# Side-chain changes in a minibinder against a head decoration protein

The starting design is a helical minibinder of 82 residues, modelled with its first and third helices against a head decoration protein from Candidatus Lambdaproteobacteria. All structures here are computed, and every verdict on whether a change strengthens, weakens or maintains binding comes from calculation rather than experiment.

Target sequence: MAGTLGIIENTQTHKTLVADSNYGPVLIKQTITAGNYAAGQVLGRLTASGKLTAYDALAANGSELPVAILLQDADASIADQSALVGFAGVYVELNMIGLSAAGKLDLEARGIYFK

Starting binder sequence: SEEDEYAVQILSRRILRMARAFIRELRAEKGLSKEEKRRRVRDLIRELREFLKNQKGLSKEVRRELRKFIDNIYARLMKMVN

A model of the two together, with the target as the first chain:
Amino acid sequence: MAGTLGIIENTQTHKTLVADSNYGPVLIKQTITAGNYAAGQVLGRLTASGKLTAYDALAANGSELPVAILLQDADASIADQSALVGFAGVYVELNMIGLSAAGKLDLEARGIYFK
Amino acid sequence: SEEDEYAVQILSRRILRMARAFIRELRAEKGLSKEEKRRRVRDLIRELREFLKNQKGLSKEVRRELRKFIDNIYARLMKMVN
């Protein structure tokens, strides 16, 4: 049982997405739209709806700026999904999806850092 | 190197700001033919390549990476206007 509890705590404490639990992450459920996404997806916010979708640096709808990290899988390809999203905090760079060099700087300006 | 990594981050961000401004302007103009849009894309890419050429102190590796980044933008924009 100690191994089982250690595995659960180790899994919860050492999530592959969150690199540091001493500062953040700020966790808020958000509406995810317009795609099937895995945990670790870098997200942008649509200006028209306030909903989150994949960060796309060449978009013109608000999602061209990254704002958050998806923390659980969300298949919003048919209908919007409510999912846990991380804002300010420190995340594991290698496990991000869609993080670019420019996106990293934009996220750092929002208090979202990477290790 | 750390300096190279930072240069790519900063310059790619500036290149994207130019491309985004272009996309917004292109979408705001009505009545452009596809060939007129393609010409505008080629003009932007020429401008981005000139911008990169004018940056001093970049390693060959950084220049190569940013040129490839501009080429990817070109391909993406041409798909958008075709």

Binder helix 1 spans a helical stretch of the target and the loops beside it. On the helical stretch, binder Gln9 rests against target Ala101 and Leu105, while binder Arg13 lies over Ala102 and Leu105 and forms a salt bridge with Asp106. In the loop region, binder Leu16 meets target Ala57, Arg20 hydrogen-bonds to the backbone of Ala57 and Glu64, Ile23 contacts Leu58, and Arg27 reaches Ala60. From binder helix 3, Arg76 and Met80 also touch target Leu58, and Arg76 pairs with target Asp56.

Each variant is made from, and compared with, the best design so far, called the template. All changes are in the binder.

## Ser12Glu/Phe69Thr

The Ser12Glu/Phe69Thr variant is a better predicted binder than the starting design. In helix 1, Ser12 only grazes target Ala101 and Ala102, whereas Glu12 lies against both and hydrogen-bonds to their backbone. These alanines begin a target helix, where exposed amide groups typically welcome a carboxylate. Position 69, in helix 3, has no lasting target contact with either side chain. Elsewhere, binder Arg27 loosens from Ala60 and Met80 from Leu58.

The new hydrogen bonding is the likeliest source of the gain, although the changes are not tested separately. Both enter the template.

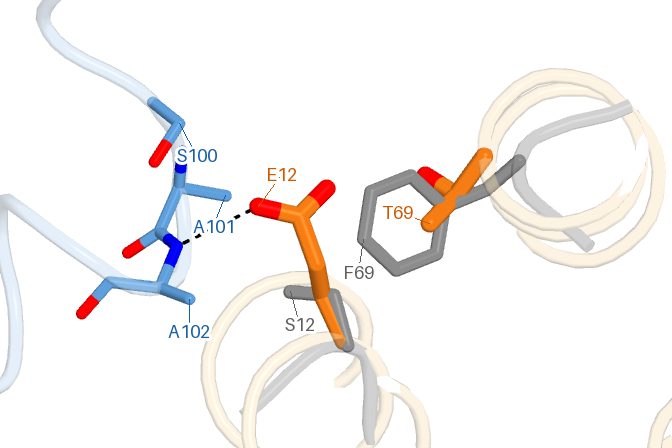
Ser12Glu/Phe69Thr with target Ser100, Ala101 and Ala102; in the close-ups, the old side chain is gray, the new one orange and target residues blue. These views use one predicted model apiece and draw its polar contacts as dashes; only those that persist from model to model count as bonds in the text.

## Arg27Leu

Arg27Leu is expected to enhance affinity and is carried forward. Near the end of helix 1, the old arginine and the new leucine each make only glancing contact with target Ala60, so the local contacts do not explain the result. Binder Ile73, however, now settles against target Leu58, and a small shift in how the binder sits may be responsible.

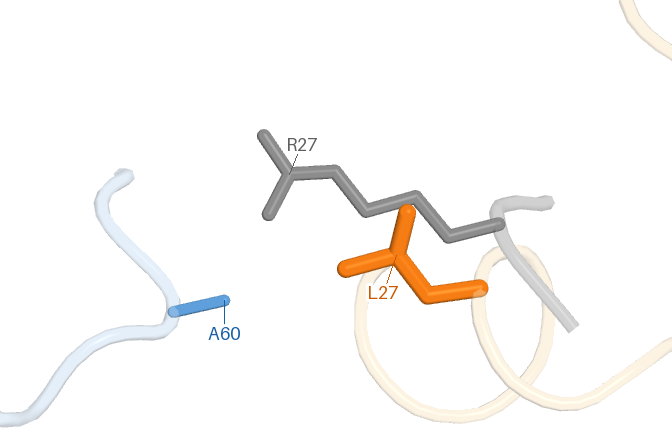
Arg27Leu beside target Ala60.

## Gln9Leu

Gln9Leu brings a large predicted loss and is set aside. Gln9 contacts both Ala101 and Leu105 on the target helix, but leucine keeps only Ala101. Binder Ile10, which touches target Leu105 in the template, loses that contact, and Ile73 parts from Leu58. Although the neighbouring target residues are nonpolar, a shorter, branched hydrocarbon seems to fit less well than glutamine, with effects that spread across the interface.

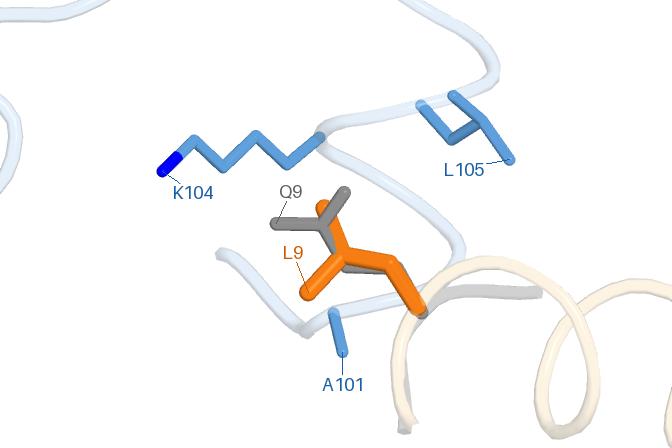
Gln9Leu with target Ala101, Lys104 and Leu105.

## Tyr74His

With Tyr74His, predicted binding is about the same, and the template stays as it is. Neither ring at this helix 3 position engages the target persistently, consistent with the lack of effect.

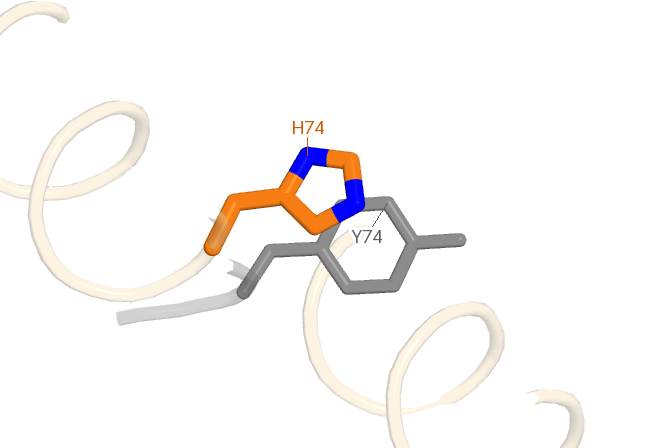
Tyr74His, with no target residue near enough to be shown.

## Arg13Gln

Arg13Gln ranks level with the template and is not adopted. Glutamine preserves the contact with target Leu105 and replaces the salt bridge to Asp106 with a hydrogen bond, while binder Ile10 slips off Leu105. A neutral donor appears to be an adequate partner for the aspartate, so a positive charge may be dispensable here.

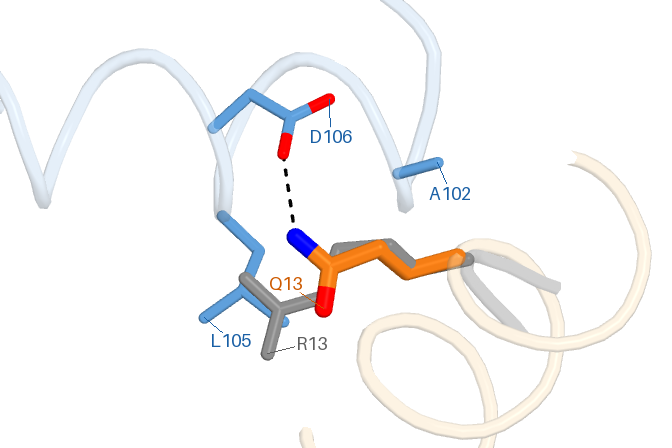
Arg13Gln with target Ala102, Leu105 and Asp106.

## Gln9Glu

Gln9Glu is expected to leave affinity essentially unchanged, so Gln9 remains. Glutamate has nearly the shape of glutamine, retains the contacts with target Ala101 and Leu105, and adds a salt bridge to Lys104. The ion pair brings no evident benefit, perhaps because its attraction is offset by the cost of drawing charged groups out of water. Together with Gln9Leu, this suggests a preference for a slender side chain with a polar tip.

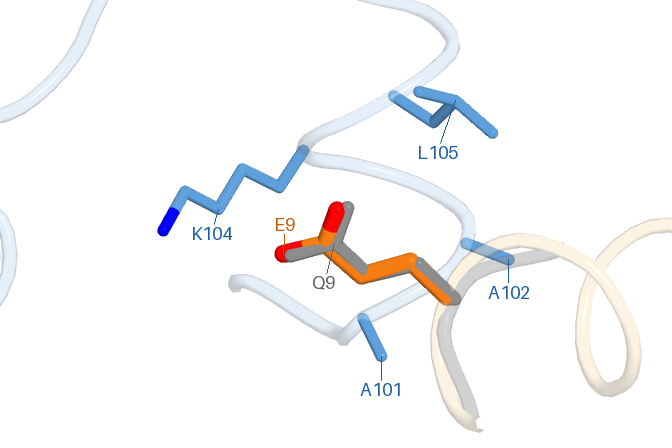
Gln9Glu with target Ala101, Ala102, Lys104 and Leu105.

## Ile10Met

Ile10Met yields neither a predicted gain nor a loss, and the template is retained. Both side chains lean on target Leu105 from helix 1. This nonpolar contact apparently accepts a flexible chain as readily as a branched one.

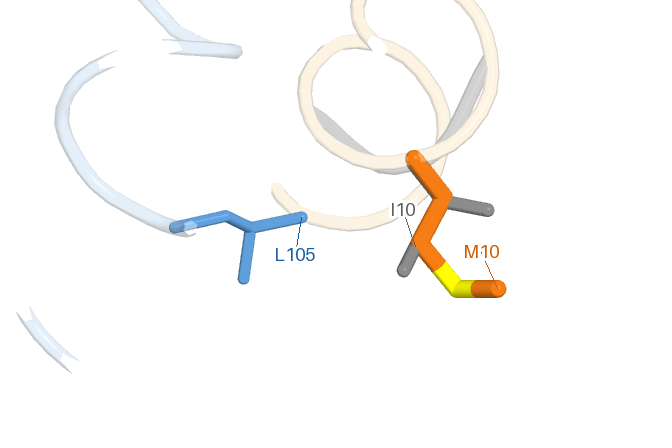
Ile10Met beside target Leu105.

## Arg13Met

The Arg13Met variant is a poorer predicted binder and is dropped. Methionine still covers target Leu105 but offers nothing in place of the salt bridge to Asp106. Binder Ile10 also leaves Leu105, though it does so in Arg13Gln without penalty. The comparison therefore points to the missing polar partner for Asp106 as the probable cause.

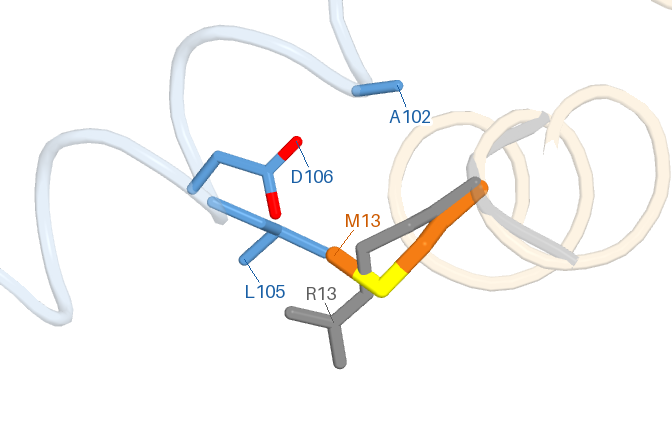
Arg13Met with target Ala102, Leu105 and Asp106.

## Ile10Leu/Arg20Glu

Ile10Leu/Arg20Glu ranks far lower than the template and is not kept. The variant cannot be placed reliably on the target, so only the former contacts can be described: Ile10 touches target Leu105, and Arg20 hydrogen-bonds to the Ala57 backbone while lying along Glu64. Glutamate cannot donate that hydrogen bond and would bring a negative charge near Glu64. Since position 10 tolerates methionine, the charge reversal is the stronger suspect, but this variant does not isolate it.

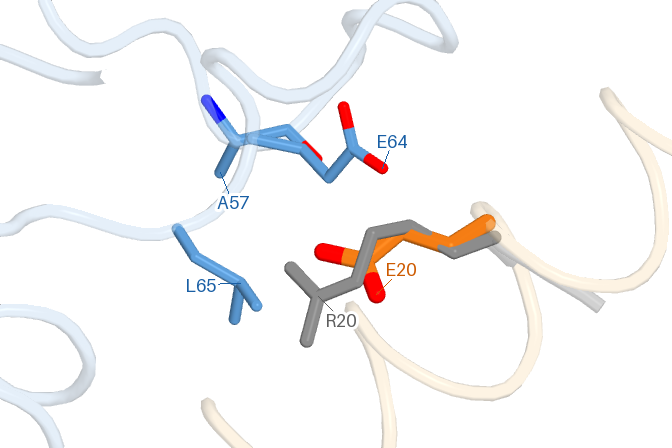
Arg20Glu with target Ala57, Glu64 and Leu65.

## Tyr6Arg

Tyr6Arg gives a predicted gain and joins Ser12Glu, Phe69Thr and Arg27Leu in the template. Tyr6, early in helix 1, has no regular partner on the target, whereas arginine forms a salt bridge with Glu108. Its length and charge plausibly let the binder engage a further turn of the target helix while keeping its existing contacts.

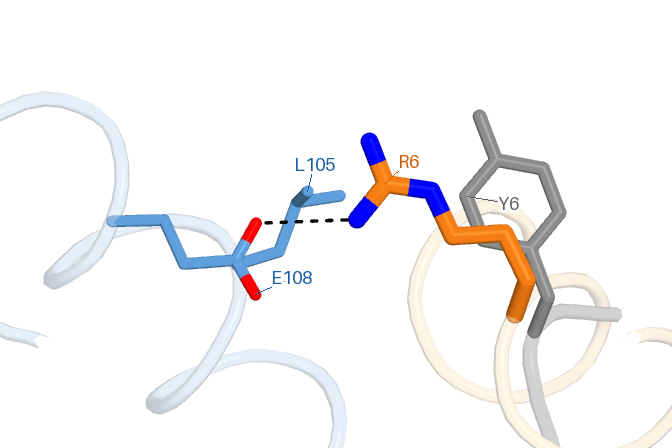
Tyr6Arg with target Leu105 and Glu108.

## Leu16Ala/Ile73Val

Leu16Ala/Ile73Val is expected to reduce affinity sharply and is discarded. In helix 1, Leu16 sits against target Ala57, but alanine only brushes Ala57 and Leu58. In helix 3, Ile73 contacts target Leu58, and the shorter valine falls out of regular contact. New contacts of binder Glu12 with Ala101 and Arg20 with Leu58 do not compensate. Both changes remove nonpolar bulk facing the same loop, probably leaving it poorly covered, although their separate shares are unknown.

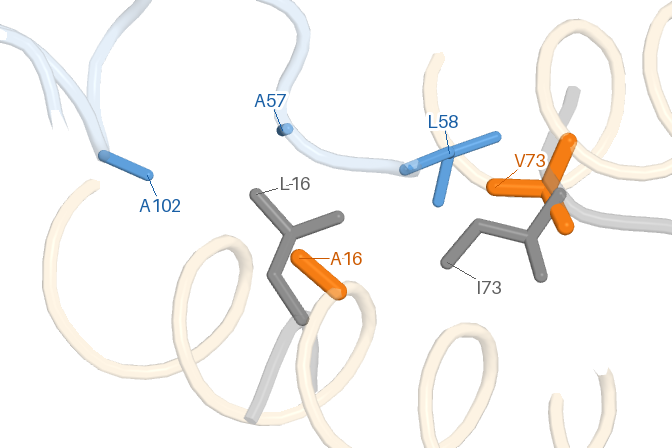
Leu16Ala/Ile73Val with target Ala57, Leu58 and Ala102.

## Leu16Tyr

The Leu16Tyr variant is a comparable predicted binder, and Leu16 stays. Tyrosine keeps the contact with target Ala57 and extends to Leu58 and Ala102, spanning loop and helix. There is evidently room for a ring in the model, but the wider coverage does not improve the ranking. Leucine may already supply the bulk that is useful here.

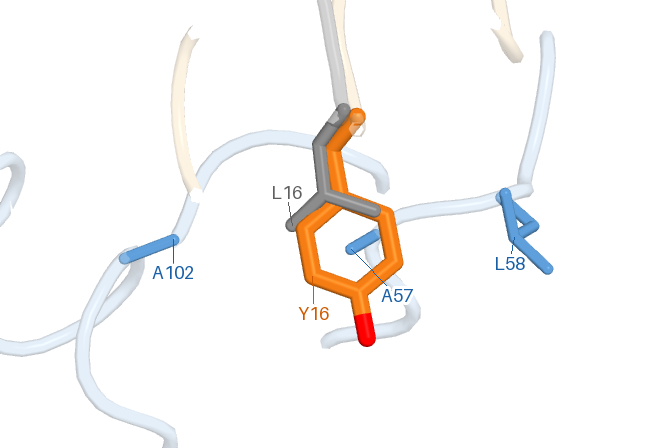
Leu16Tyr with target Ala57, Leu58 and Ala102.

## Ile23Val/Lys53Asp

A predicted loss follows Ile23Val/Lys53Asp, and neither change is retained. Ile23, in helix 1, rests on target Leu58, while valine, a methylene shorter, merely skims Leu58 and Ala60. Position 53, in helix 2, stays clear of the target as either lysine or aspartate. Weaker packing around Leu58 is the more direct explanation, but an effect of the charge reversal on the binder itself cannot be excluded.

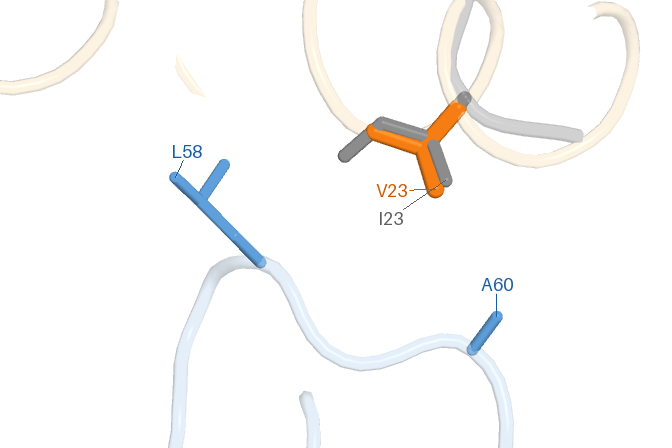
Ile23Val with target Leu58 and Ala60.

## Ile73Leu

Ile73Leu ranks lower, leaving the template unaltered. Both isomers contact target Leu58 from helix 3, so the contacts alone do not account for the difference. Moving the branch point may worsen the fit against Leu58 or within the binder, which would mean that shape matters here as well as nonpolar character.

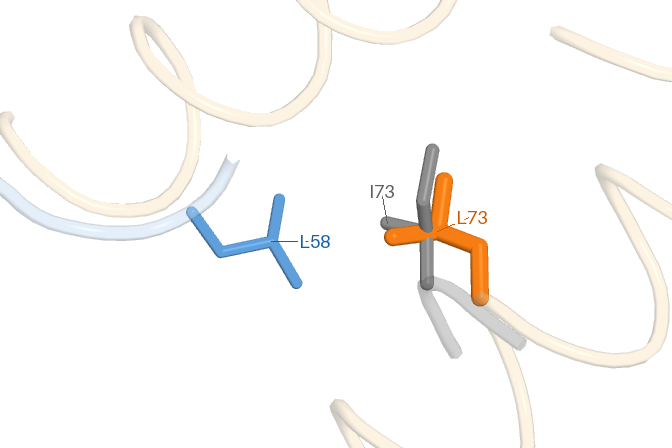
Ile73Leu beside target Leu58.

## Gln9Phe

Gln9Phe produces a much poorer predicted binder and is rejected. The glutamine fits against target Ala101 and Leu105, but with phenylalanine the calculation yields no dependable binding arrangement. A rigid ring may be too broad for this spot, and it lacks a polar tip. Both nonpolar replacements thus fare badly at a position where glutamate is tolerated.

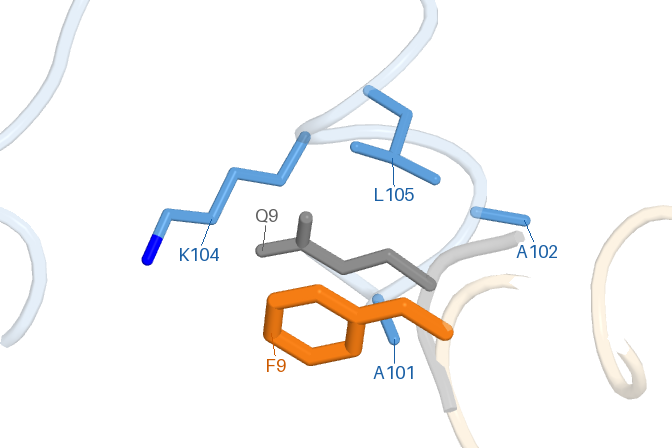
Gln9Phe with target Ala101, Ala102, Lys104 and Leu105.

## Arg6Asn/Glu12Tyr

For Arg6Asn/Glu12Tyr the predicted loss is large, and the template stands. The position of the variant on the target is uncertain. In the template, Arg6 pairs with target Glu108, and Glu12 hydrogen-bonds to the backbone of Ala101 and Ala102. Asparagine is short and uncharged, and tyrosine puts a bulky ring in place of the carboxylate. Either change could weaken the hold on the target helix, and their effects cannot be separated here.

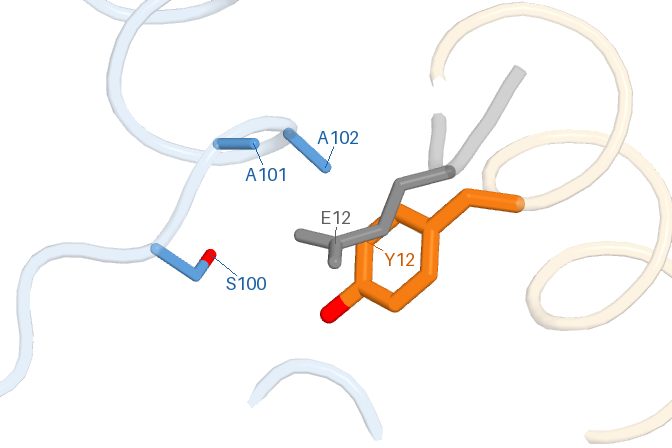
Glu12Tyr with target Ser100, Ala101 and Ala102.

## Glu12Leu

Glu12Leu alone is expected to reduce affinity greatly and is not carried forward. No trustworthy model of the complex emerges. Leucine could in principle replace the nonpolar contact of Glu12 with target Ala102, but its side chain cannot hydrogen-bond to the backbone of Ala101 and Ala102. This single change supports the inference that the carboxylate helps to anchor the binder.

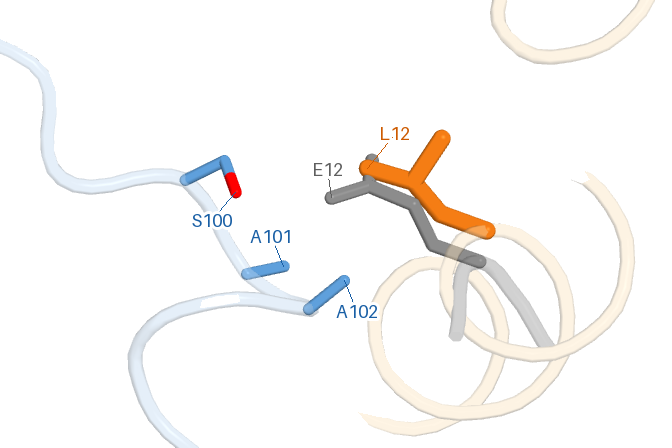
Glu12Leu with target Ser100, Ala101 and Ala102.

## Glu29Asp

Glu29Asp makes no appreciable difference to predicted affinity, and Glu29 is kept. The residue lies in the binder loop after helix 1, where neither acid is in sustained contact with the target. Shortening it while preserving its charge appears to be harmless.

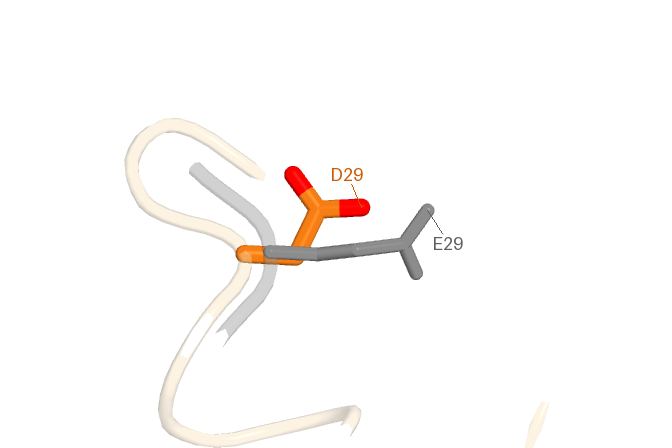
Glu29Asp, with no target residue within drawing range.

## Glu12Val

The Glu12Val variant ranks far lower and is not adopted. As with leucine, its placement on the target is unresolved. Valine cannot supply the hydrogen bonds that Glu12 makes to target Ala101 and Ala102, and it is also less favourable in a helix. The poor showing of nonpolar side chains of different sizes suggests that the loss of the polar group matters more than bulk.

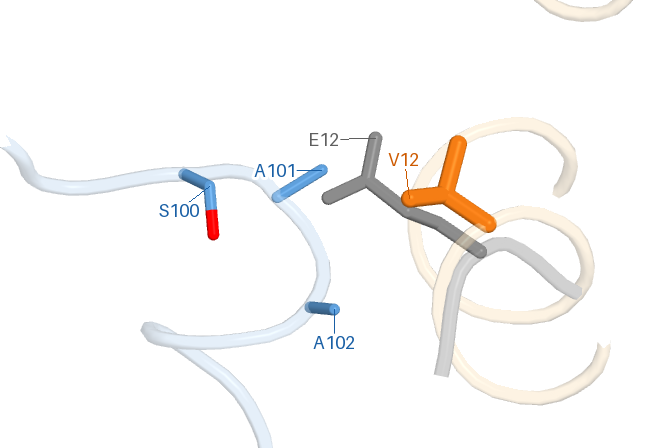
Glu12Val with target Ser100, Ala101 and Ala102.

## The resulting design

The best design overall carries Tyr6Arg/Ser12Glu/Arg27Leu/Phe69Thr. It is a far better predicted binder than the starting design, and its interface is modelled with confidence.

Final binder sequence: SEEDERAVQILERRILRMARAFIRELLAEKGLSKEEKRRRVRDLIRELREFLKNQKGLSKEVRRELRKTIDNIYARLMKMVN

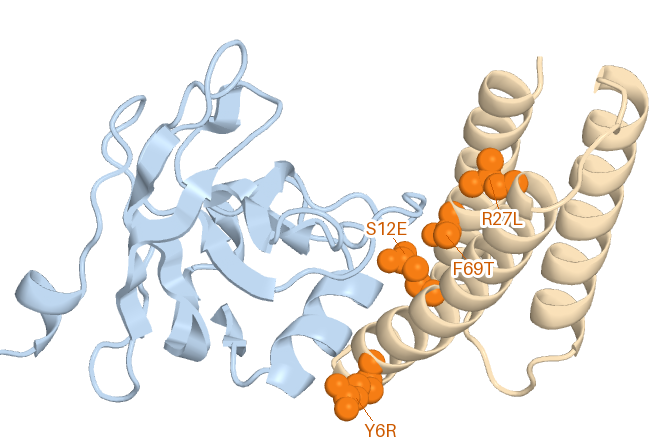
The whole final complex, with the target in pale blue, the binder in pale orange and side chains that differ from the start as orange spheres.

## What the target asks of a binder

Along the target helix, the predictions favor long side chains with polar ends. Binder position 12 is best served by glutamate, which bonds to the backbone of target Ala101 and Ala102. Position 6 benefits from arginine opposite Glu108. Position 13 needs a hydrogen-bond donor for Asp106, either arginine or glutamine, and position 9 suits glutamine or glutamate against Ala101 and Leu105.

At the target loop, the predictions favor well-fitted nonpolar bulk: leucine or tyrosine at binder position 16 over Ala57, and isoleucine at 23 and 73 around Leu58. Leucine is preferred to arginine at 27, though it has little direct contact. Binder Arg20, bonded to the Ala57 backbone, and Arg76, paired with Asp56, complete the modelled interface, although neither is changed on its own.

The changes to avoid, on these predictions, are nonpolar replacements at positions 9, 12 and 13, and leucine at 73. Smaller side chains at 16, 23 and 73 and an acid at 20 also look unfavourable, with the caveat that each is seen only alongside another change.